# Nanobody mutations at a lipoprotein interface

Target, a lipoprotein or one domain of it: MKKLLVIAALLSLTACSKVSIENYEKISVGMEKAELEKVLGSADSCEEKTLHTNCVWGNESKNITVTLVSDRVTLFSKKGL

Starting nanobody, numbered sequentially along the chain: QVQLQESGGGLVQAGGSLRLSCAASGSGIIILWMGWYRQAPGKEREFVAGINYRGETSYADSVKGRFTISRDNDTVYLQMNSLKPEDTAVYYCAALVPLLDRGGEQEDYWGQGTQVTVSS

Backbone model:
């Protein structure tokens, strides 16, 4: 019972763990948000402003941050990768 | 405090060209991205073109191949060729500036707009 739960949790973690230098290197300026999410999965958080949206994948120590303008990648950076 | 000033708008016949400029000013400013939006009467403001500090560009599909954005320091240009009546709008400059004292955040700035009118 507990081993099956651990296996399911590990599979879930690996399926959601797309925060990597390999995936970071696939990001390009002008990429639409839908295409970006095919690479990184759904963002963990997004903050929408009037002109831009900042979305984050990962946690405080290991993350990818993308700035979107009109749903297109405009700036991106990494931490801890 | 950043100020954006557009210029270069005017009246032009269809098929003609215009070049818009937007100069950003302010003490010690860093500009991560600059771009152009437009708003026609009765329509929502829409993205036209943008360029980041590395010179990487993006364009709305409706202007690809006709418009070219470029940047020289804190001034951005929009070269508009093969203009159509549907390009008639107020064109707004926009910029993203980092909030250096807040780490990782950006602030939005907008110009006052410049009118472009394309007659048939």

Every structure and binding effect here is a computer prediction, not a measurement.

## The binder's CDR2 and the target's Val29

Problem: With the starting nanobody as the template, what is the predicted binding verdict on glycine in place of its Glu56?

Solution: Indifferent, with no real change, so the template stays. Glu56 rests against the target's Val29, which glycine only grazes, while the binder's Phe47 gains contact with the target's Arg72. The glutamate side chain appears to contribute little.

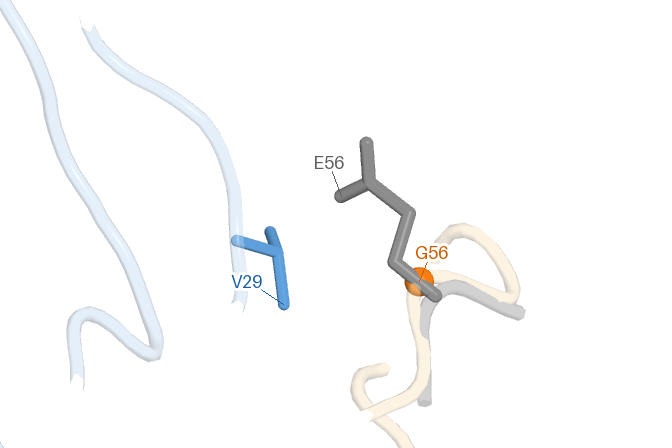
Glycine in place of Glu56 beside the target's Val29, with the old side chain gray, the new one orange and target residues blue. Each close-up shows one of several predicted models, with close polar atoms joined by dashes; the text counts only contacts that most of the models share.

## The target's Thr50 to His52 loop and nearby strands

Problem: Would a mutant with serine in place of Trp33, isoleucine in place of Asn52 and phenylalanine in place of Asp108 hurt the binder's predicted grip?

Solution: Yes, it would weaken it greatly, and the mutations are dropped. In the template, Trp33 lies against the target's Leu51, Val69 and Thr74, and Asn52 hydrogen-bonds to the target's Thr74 backbone. Asp108, in CDR3, hydrogen-bonds to the target's His52 and to the backbone of Thr50 and Leu51. The mutant cannot be placed reliably. It gives up both aromatic bulk and polar groups, so no single mutation can be blamed.

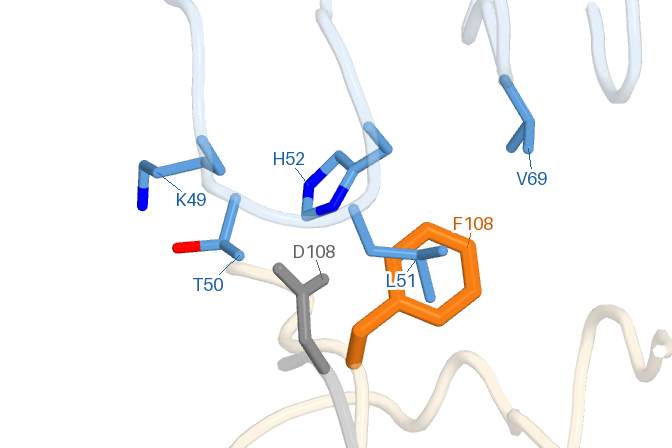
Phenylalanine in place of Asp108 near the target's Thr50, Leu51 and His52, with the mutant laid onto the template's pose.

Problem: How does a mutant with only asparagine in place of Asp108 stack up against the template on predicted binding?

Solution: Behind it, so aspartate stays. The mutant's position on the target is uncertain. Asparagine is nearly the same size, but it is neutral and swaps an acceptor oxygen for a donor group. The target's loop probably favors a charged carboxylate, which is well suited to accepting hydrogen bonds from backbone NH groups.

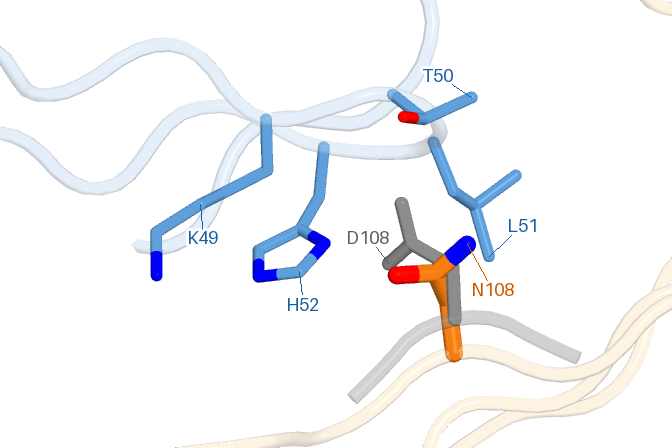
Asparagine in place of Asp108 near the target's Thr50, Leu51 and His52.

Problem: What is the predicted verdict on histidine in place of Asp108?

Solution: Unfavorable, with weaker binding, and the template is unchanged. No dependable binding arrangement emerges. Histidine can form hydrogen bonds, but its bulkier ring carries no negative charge and likely cannot reproduce aspartate's fit against the target's loop.

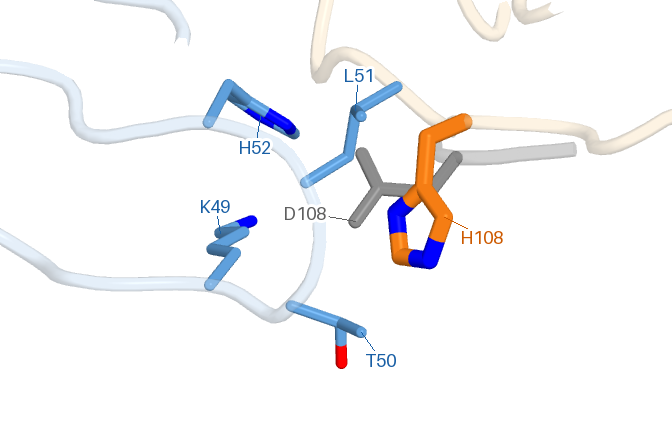
Histidine in place of Asp108 beside the target's Lys49 to His52.

Problem: Would phenylalanine in place of both Tyr53 and Tyr59, together with asparagine in place of Asp108, hurt the modelled grip?

Solution: Yes, it would weaken binding, and none of the mutations is kept. In the template, Tyr53 contacts the target's Leu75 and Tyr59 just brushes its Arg72, whereas the mutant's contacts cannot be assigned with confidence. Asn108 alone is already a setback, so this says little about the lost tyrosine hydroxyls.

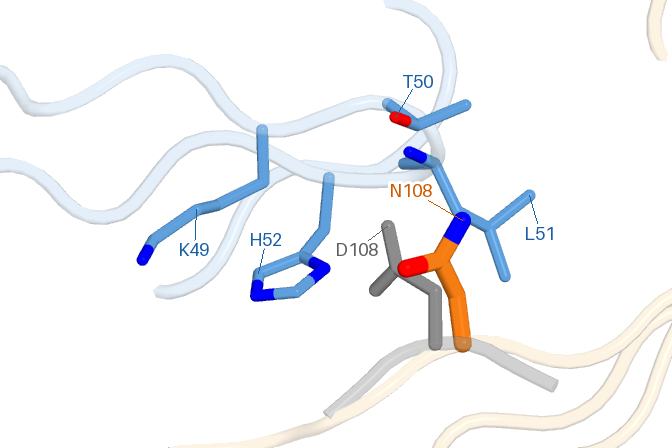
Asparagine in place of Asp108 with the target's Lys49 to His52.

## The face around the target's Val69, Arg72 and Thr74

Problem: How does a mutant with tyrosine in place of Asn52, glutamine in place of Glu56 and alanine in place of Ser58 compare with the template on predicted binding?

Solution: It comes out ahead and becomes the template. The binder's Tyr52 trades asparagine's bond to the target's Thr74 backbone for one to the Val69 backbone, and its ring lies against Val29, Arg72 and Thr74. Gln56 keeps the contact with the target's Val29 and adds a hydrogen bond to its backbone, which an amide donor can supply. Ala58 sits against the target's Arg72, which serine hardly reaches.

Elsewhere, the binder's Asp108 gains a bond to the target's Thr50 side chain, while its Tyr37 loses one to Ser70. Fuller coverage of this face plausibly explains the gain, but the mutations share the credit.

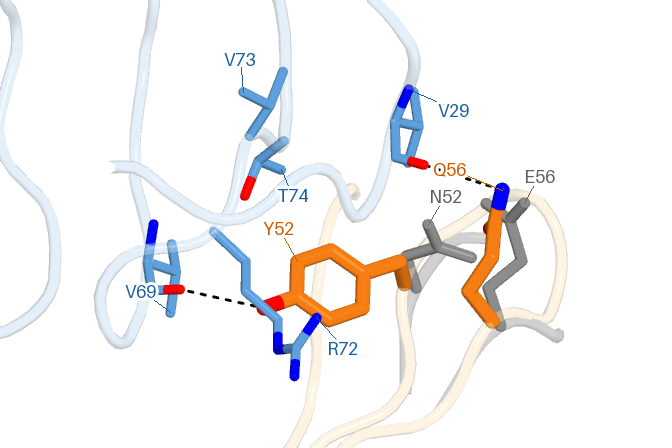
Tyrosine in place of Asn52 and glutamine in place of Glu56 among the target's Val29, Val69, Arg72 and Thr74, with the old binder laid onto the new pose.

Problem: What is the predicted verdict on serine in place of Leu32, histidine in place of Gln56 and glutamate in place of Asp108?

Solution: Very unfavorable, with much weaker binding, so the template stands. Ser32 loses leucine's hydrophobic contact with the target's Leu75. His56 still touches the target's Val29 but no longer bonds to its backbone. Glu108 keeps bonding to the target's loop backbone and His52, though not to the Thr50 side chain. The binder's Gln106 and Trp110 also lose bonds to the target's Asn54 and Thr50, respectively. Keeping an acid at 108 is not enough to carry this combination.

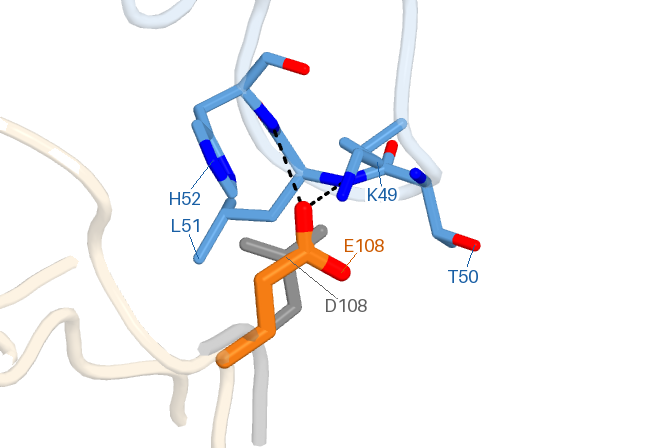
Glutamate in place of Asp108 against the target's Thr50, Leu51 and His52.

Problem: Would aspartate in place of Tyr52, valine in place of Ala94 and phenylalanine in place of Leu96 hurt the expected grip?

Solution: Yes, severely, and the mutant is set aside. It has no trustworthy pose. In the template, Ala94 touches the target's Leu51, and Leu96 touches its His52 and Thr74. Larger side chains may crowd these spots, and aspartate gives up the broad contact of the binder's Tyr52, but the effects cannot be separated.

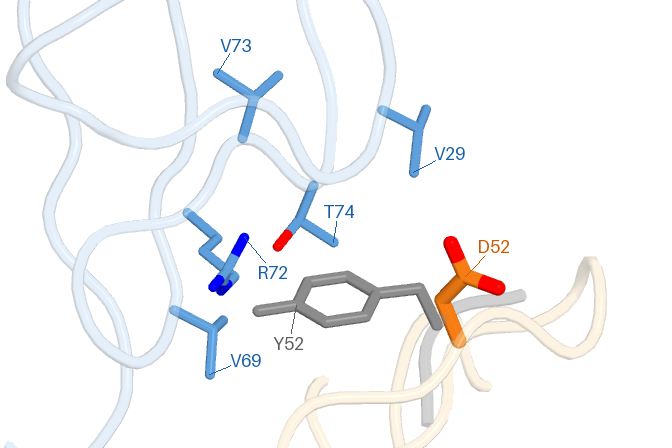
Aspartate in place of Tyr52 near the target's Val29, Val69, Arg72 and Thr74, with the mutant laid onto the template's pose.

Problem: How does arginine in place of Tyr52 stack up against the template on predicted binding?

Solution: Behind it, so tyrosine stays. Arginine still reaches the target's Val29 and Thr74, but its backbone bond goes to Thr74 instead of Val69. Both it and the binder's Ala58 lose touch with the target's Arg72. A flexible, positive side chain probably suits the neighborhood of another arginine less well than a neutral ring does.

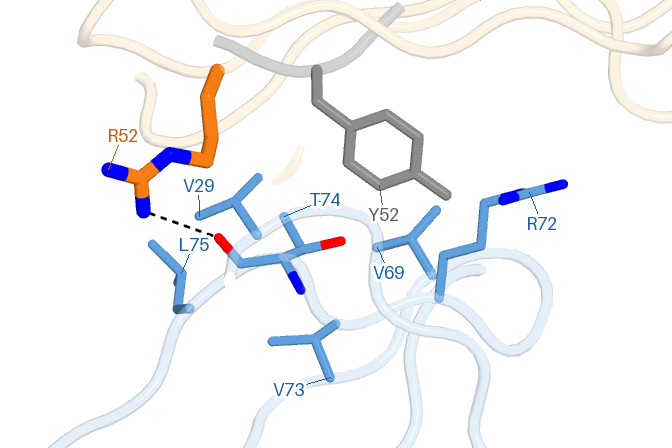
Arginine in place of Tyr52 among the target's Val29, Val69, Arg72 and Thr74.

## Around the target's Leu51 and His52

Problem: What is the computed verdict on aspartate in place of Tyr52, valine in place of Tyr53 and glutamine in place of Asp108?

Solution: Strongly unfavorable, with far weaker binding, and nothing is carried forward. The mutant's placement is unreliable. It loses the Tyr52 ring, the Tyr53 ring that lies against the target's Val29 and Leu75, and the carboxylate that holds the target's loop. Any of these losses could contribute.

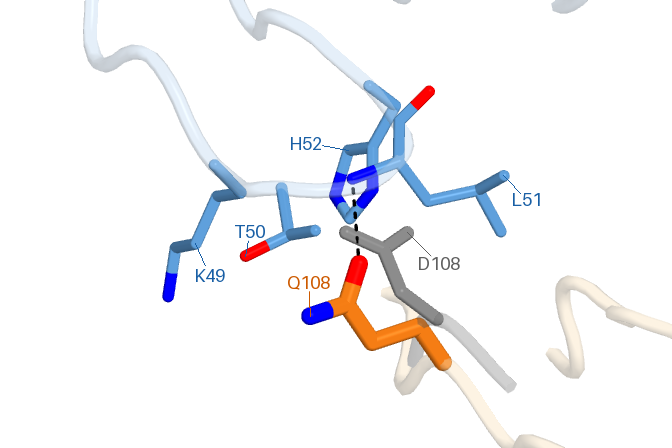
Glutamine in place of Asp108 near the target's Thr50, Leu51 and His52.

Problem: Would methionine in place of Asp108 hurt the predicted grip?

Solution: Yes, it would weaken binding sharply, so aspartate remains. No convincing complex is modelled. Methionine might seem a good partner for the target's greasy Leu51, but it cannot replace aspartate's hydrogen bonds and would likely leave the loop's polar groups unsatisfied.

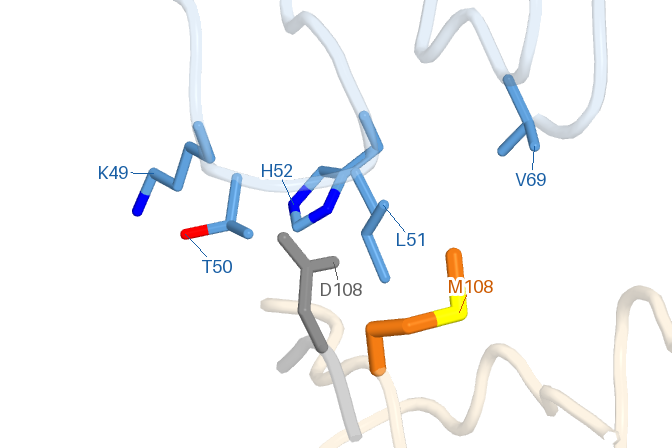
Methionine in place of Asp108 near the target's Thr50, Leu51, His52 and Val69.

Problem: How does arginine in place of Leu96 measure up to the template on predicted binding?

Solution: Far behind it, and leucine is retained. Leu96 nestles against the target's His52 and Thr74, while the mutant finds no well-defined seat. The site probably has little room for a long side chain and little to offset a buried charge.

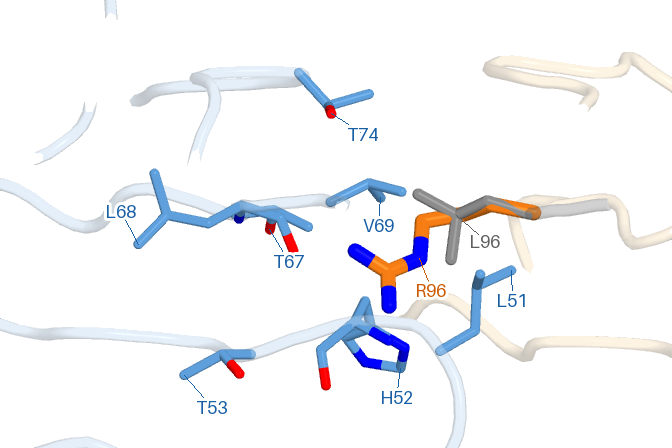
Arginine in place of Leu96 near the target's Leu51, His52, Val69 and Thr74, with the mutant laid onto the template's pose.

## Positions across the three CDRs

Problem: What is the predicted verdict on isoleucine in place of Ala58?

Solution: Favorable, with stronger binding, and this mutant becomes the template. Both side chains contact the target's Arg72, but isoleucine may cover more of its hydrocarbon stem. The binder's Tyr37 regains its bond to the target's Ser70, Tyr52 reaches the target's Gly30, and Asp108 adds a bond to the target's His52 backbone. Gln56 loses its packing against the target's Val29. Some of the benefit may come from this wider resettling.

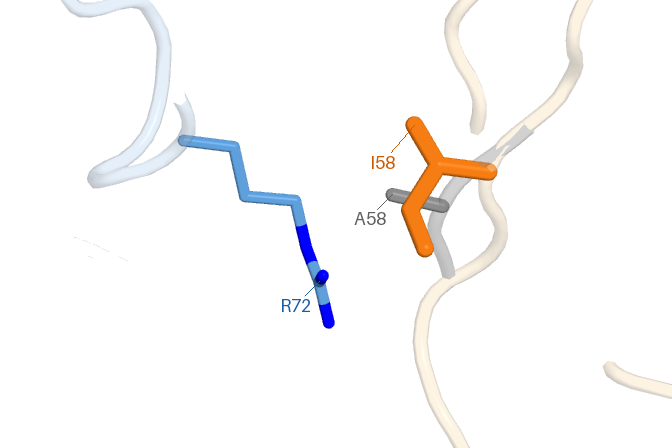
Isoleucine in place of Ala58 beside the target's Arg72.

Problem: Would leucine in place of Gly28, in CDR1, hurt the modelled grip?

Solution: No, binding should hold steady, and the template keeps glycine. Neither residue makes lasting contact with the target, so the added hydrophobic bulk apparently has nothing to grip.

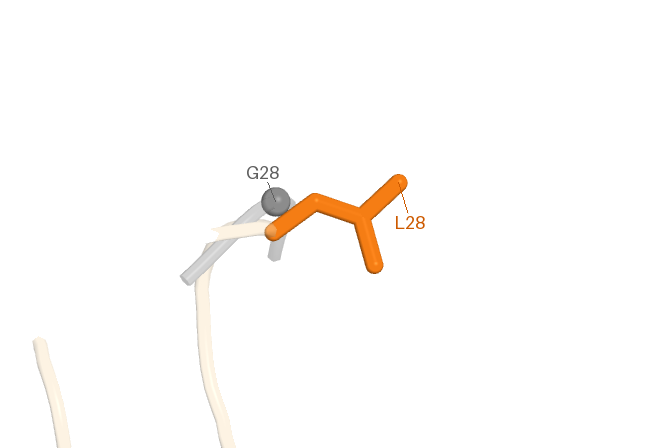
Leucine in place of Gly28, with no target residue near enough to draw.

Problem: How does arginine in place of Asp108 stack up against the template on expected binding?

Solution: Well behind it, with a large loss, so the template is unchanged. Aspartate bonds to the backbone of the target's Thr50, Leu51 and His52, whereas the mutant's pose is unresolved. Arginine is long, positive and a hydrogen-bond donor, the opposite of what this loop seems to need.

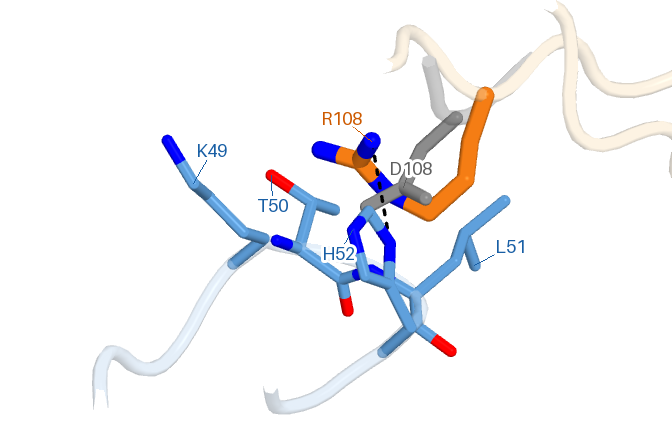
Arginine in place of Asp108 near the target's Lys49 to His52.

Problem: What is the predicted verdict on tyrosine in place of Trp33, alanine in place of Ile58 and isoleucine in place of Pro98?

Solution: Highly favorable, with much stronger binding, and the mutant becomes the template. Tyr33 contacts the target's Leu51 and Val69, as tryptophan does, and Ala58 still meets its Arg72. Neither residue at 98 touches the target consistently. The binder's Tyr52 regains its bond to the target's Val69 backbone and its contact with Arg72, though it leaves Gly30, and Tyr53 reaches the target's Val29 again.

A smaller ring at 33 or a CDR3 freed of proline might improve the fit, but the contacts do not explain so large a gain. Nor is alanine shown to beat isoleucine at 58, since the isolated comparison favors isoleucine.

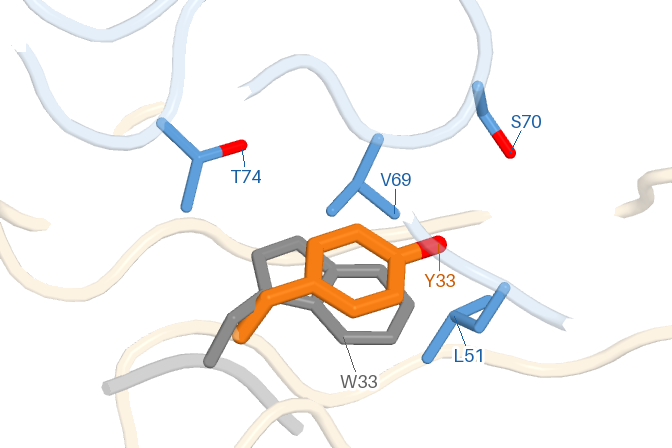
Tyrosine in place of Trp33 near the target's Leu51, Val69, Ser70 and Thr74.

## What the target wants from a binder

The best design overall is predicted to bind far better than the start, with a confidently modelled interface. It carries the new residues Tyr33, Tyr52, Gln56, Ala58 and Ile98.

Its sequence: QVQLQESGGGLVQAGGSLRLSCAASGSGIIILYMGWYRQAPGKEREFVAGIYYRGQTAYADSVKGRFTISRDNDTVYLQMNSLKPEDTAVYYCAALVILLDRGGEQEDYWGQGTQVTVSS

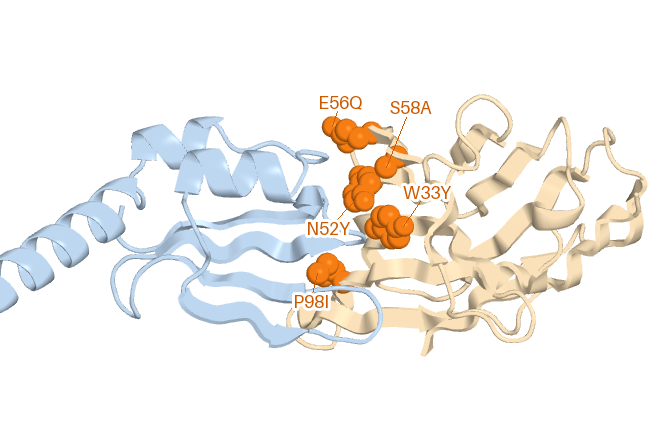
The final complex, with the target pale blue, the binder pale orange and side chains that differ from the start as orange spheres.

The predictions most clearly favor aspartate at binder position 108, hydrogen-bonded to the target's Thr50 to His52 loop. Every mutant that replaces it falls behind, even with asparagine alone. Beside it, the binder's Gln106 bonds to the target's His52, Asn54 and Thr67, while Tyr33, Tyr37, Ala94 and Trp110 surround the target's Leu51 with aromatic and nonpolar surface.

In CDR2, the models favor tyrosine at 52, spanning the target's Val29, Arg72 and Thr74 and bonding to the Val69 backbone. They also favor a nonpolar residue at 58 against the target's Arg72. Glutamine at 56 supplies a bond to the target's Val29 backbone, although its benefit is never isolated.

The predictions argue for keeping leucine at 96 and avoiding arginine at 52, 96 or 108. Extra bulk at 28, away from the target, brings no expected gain.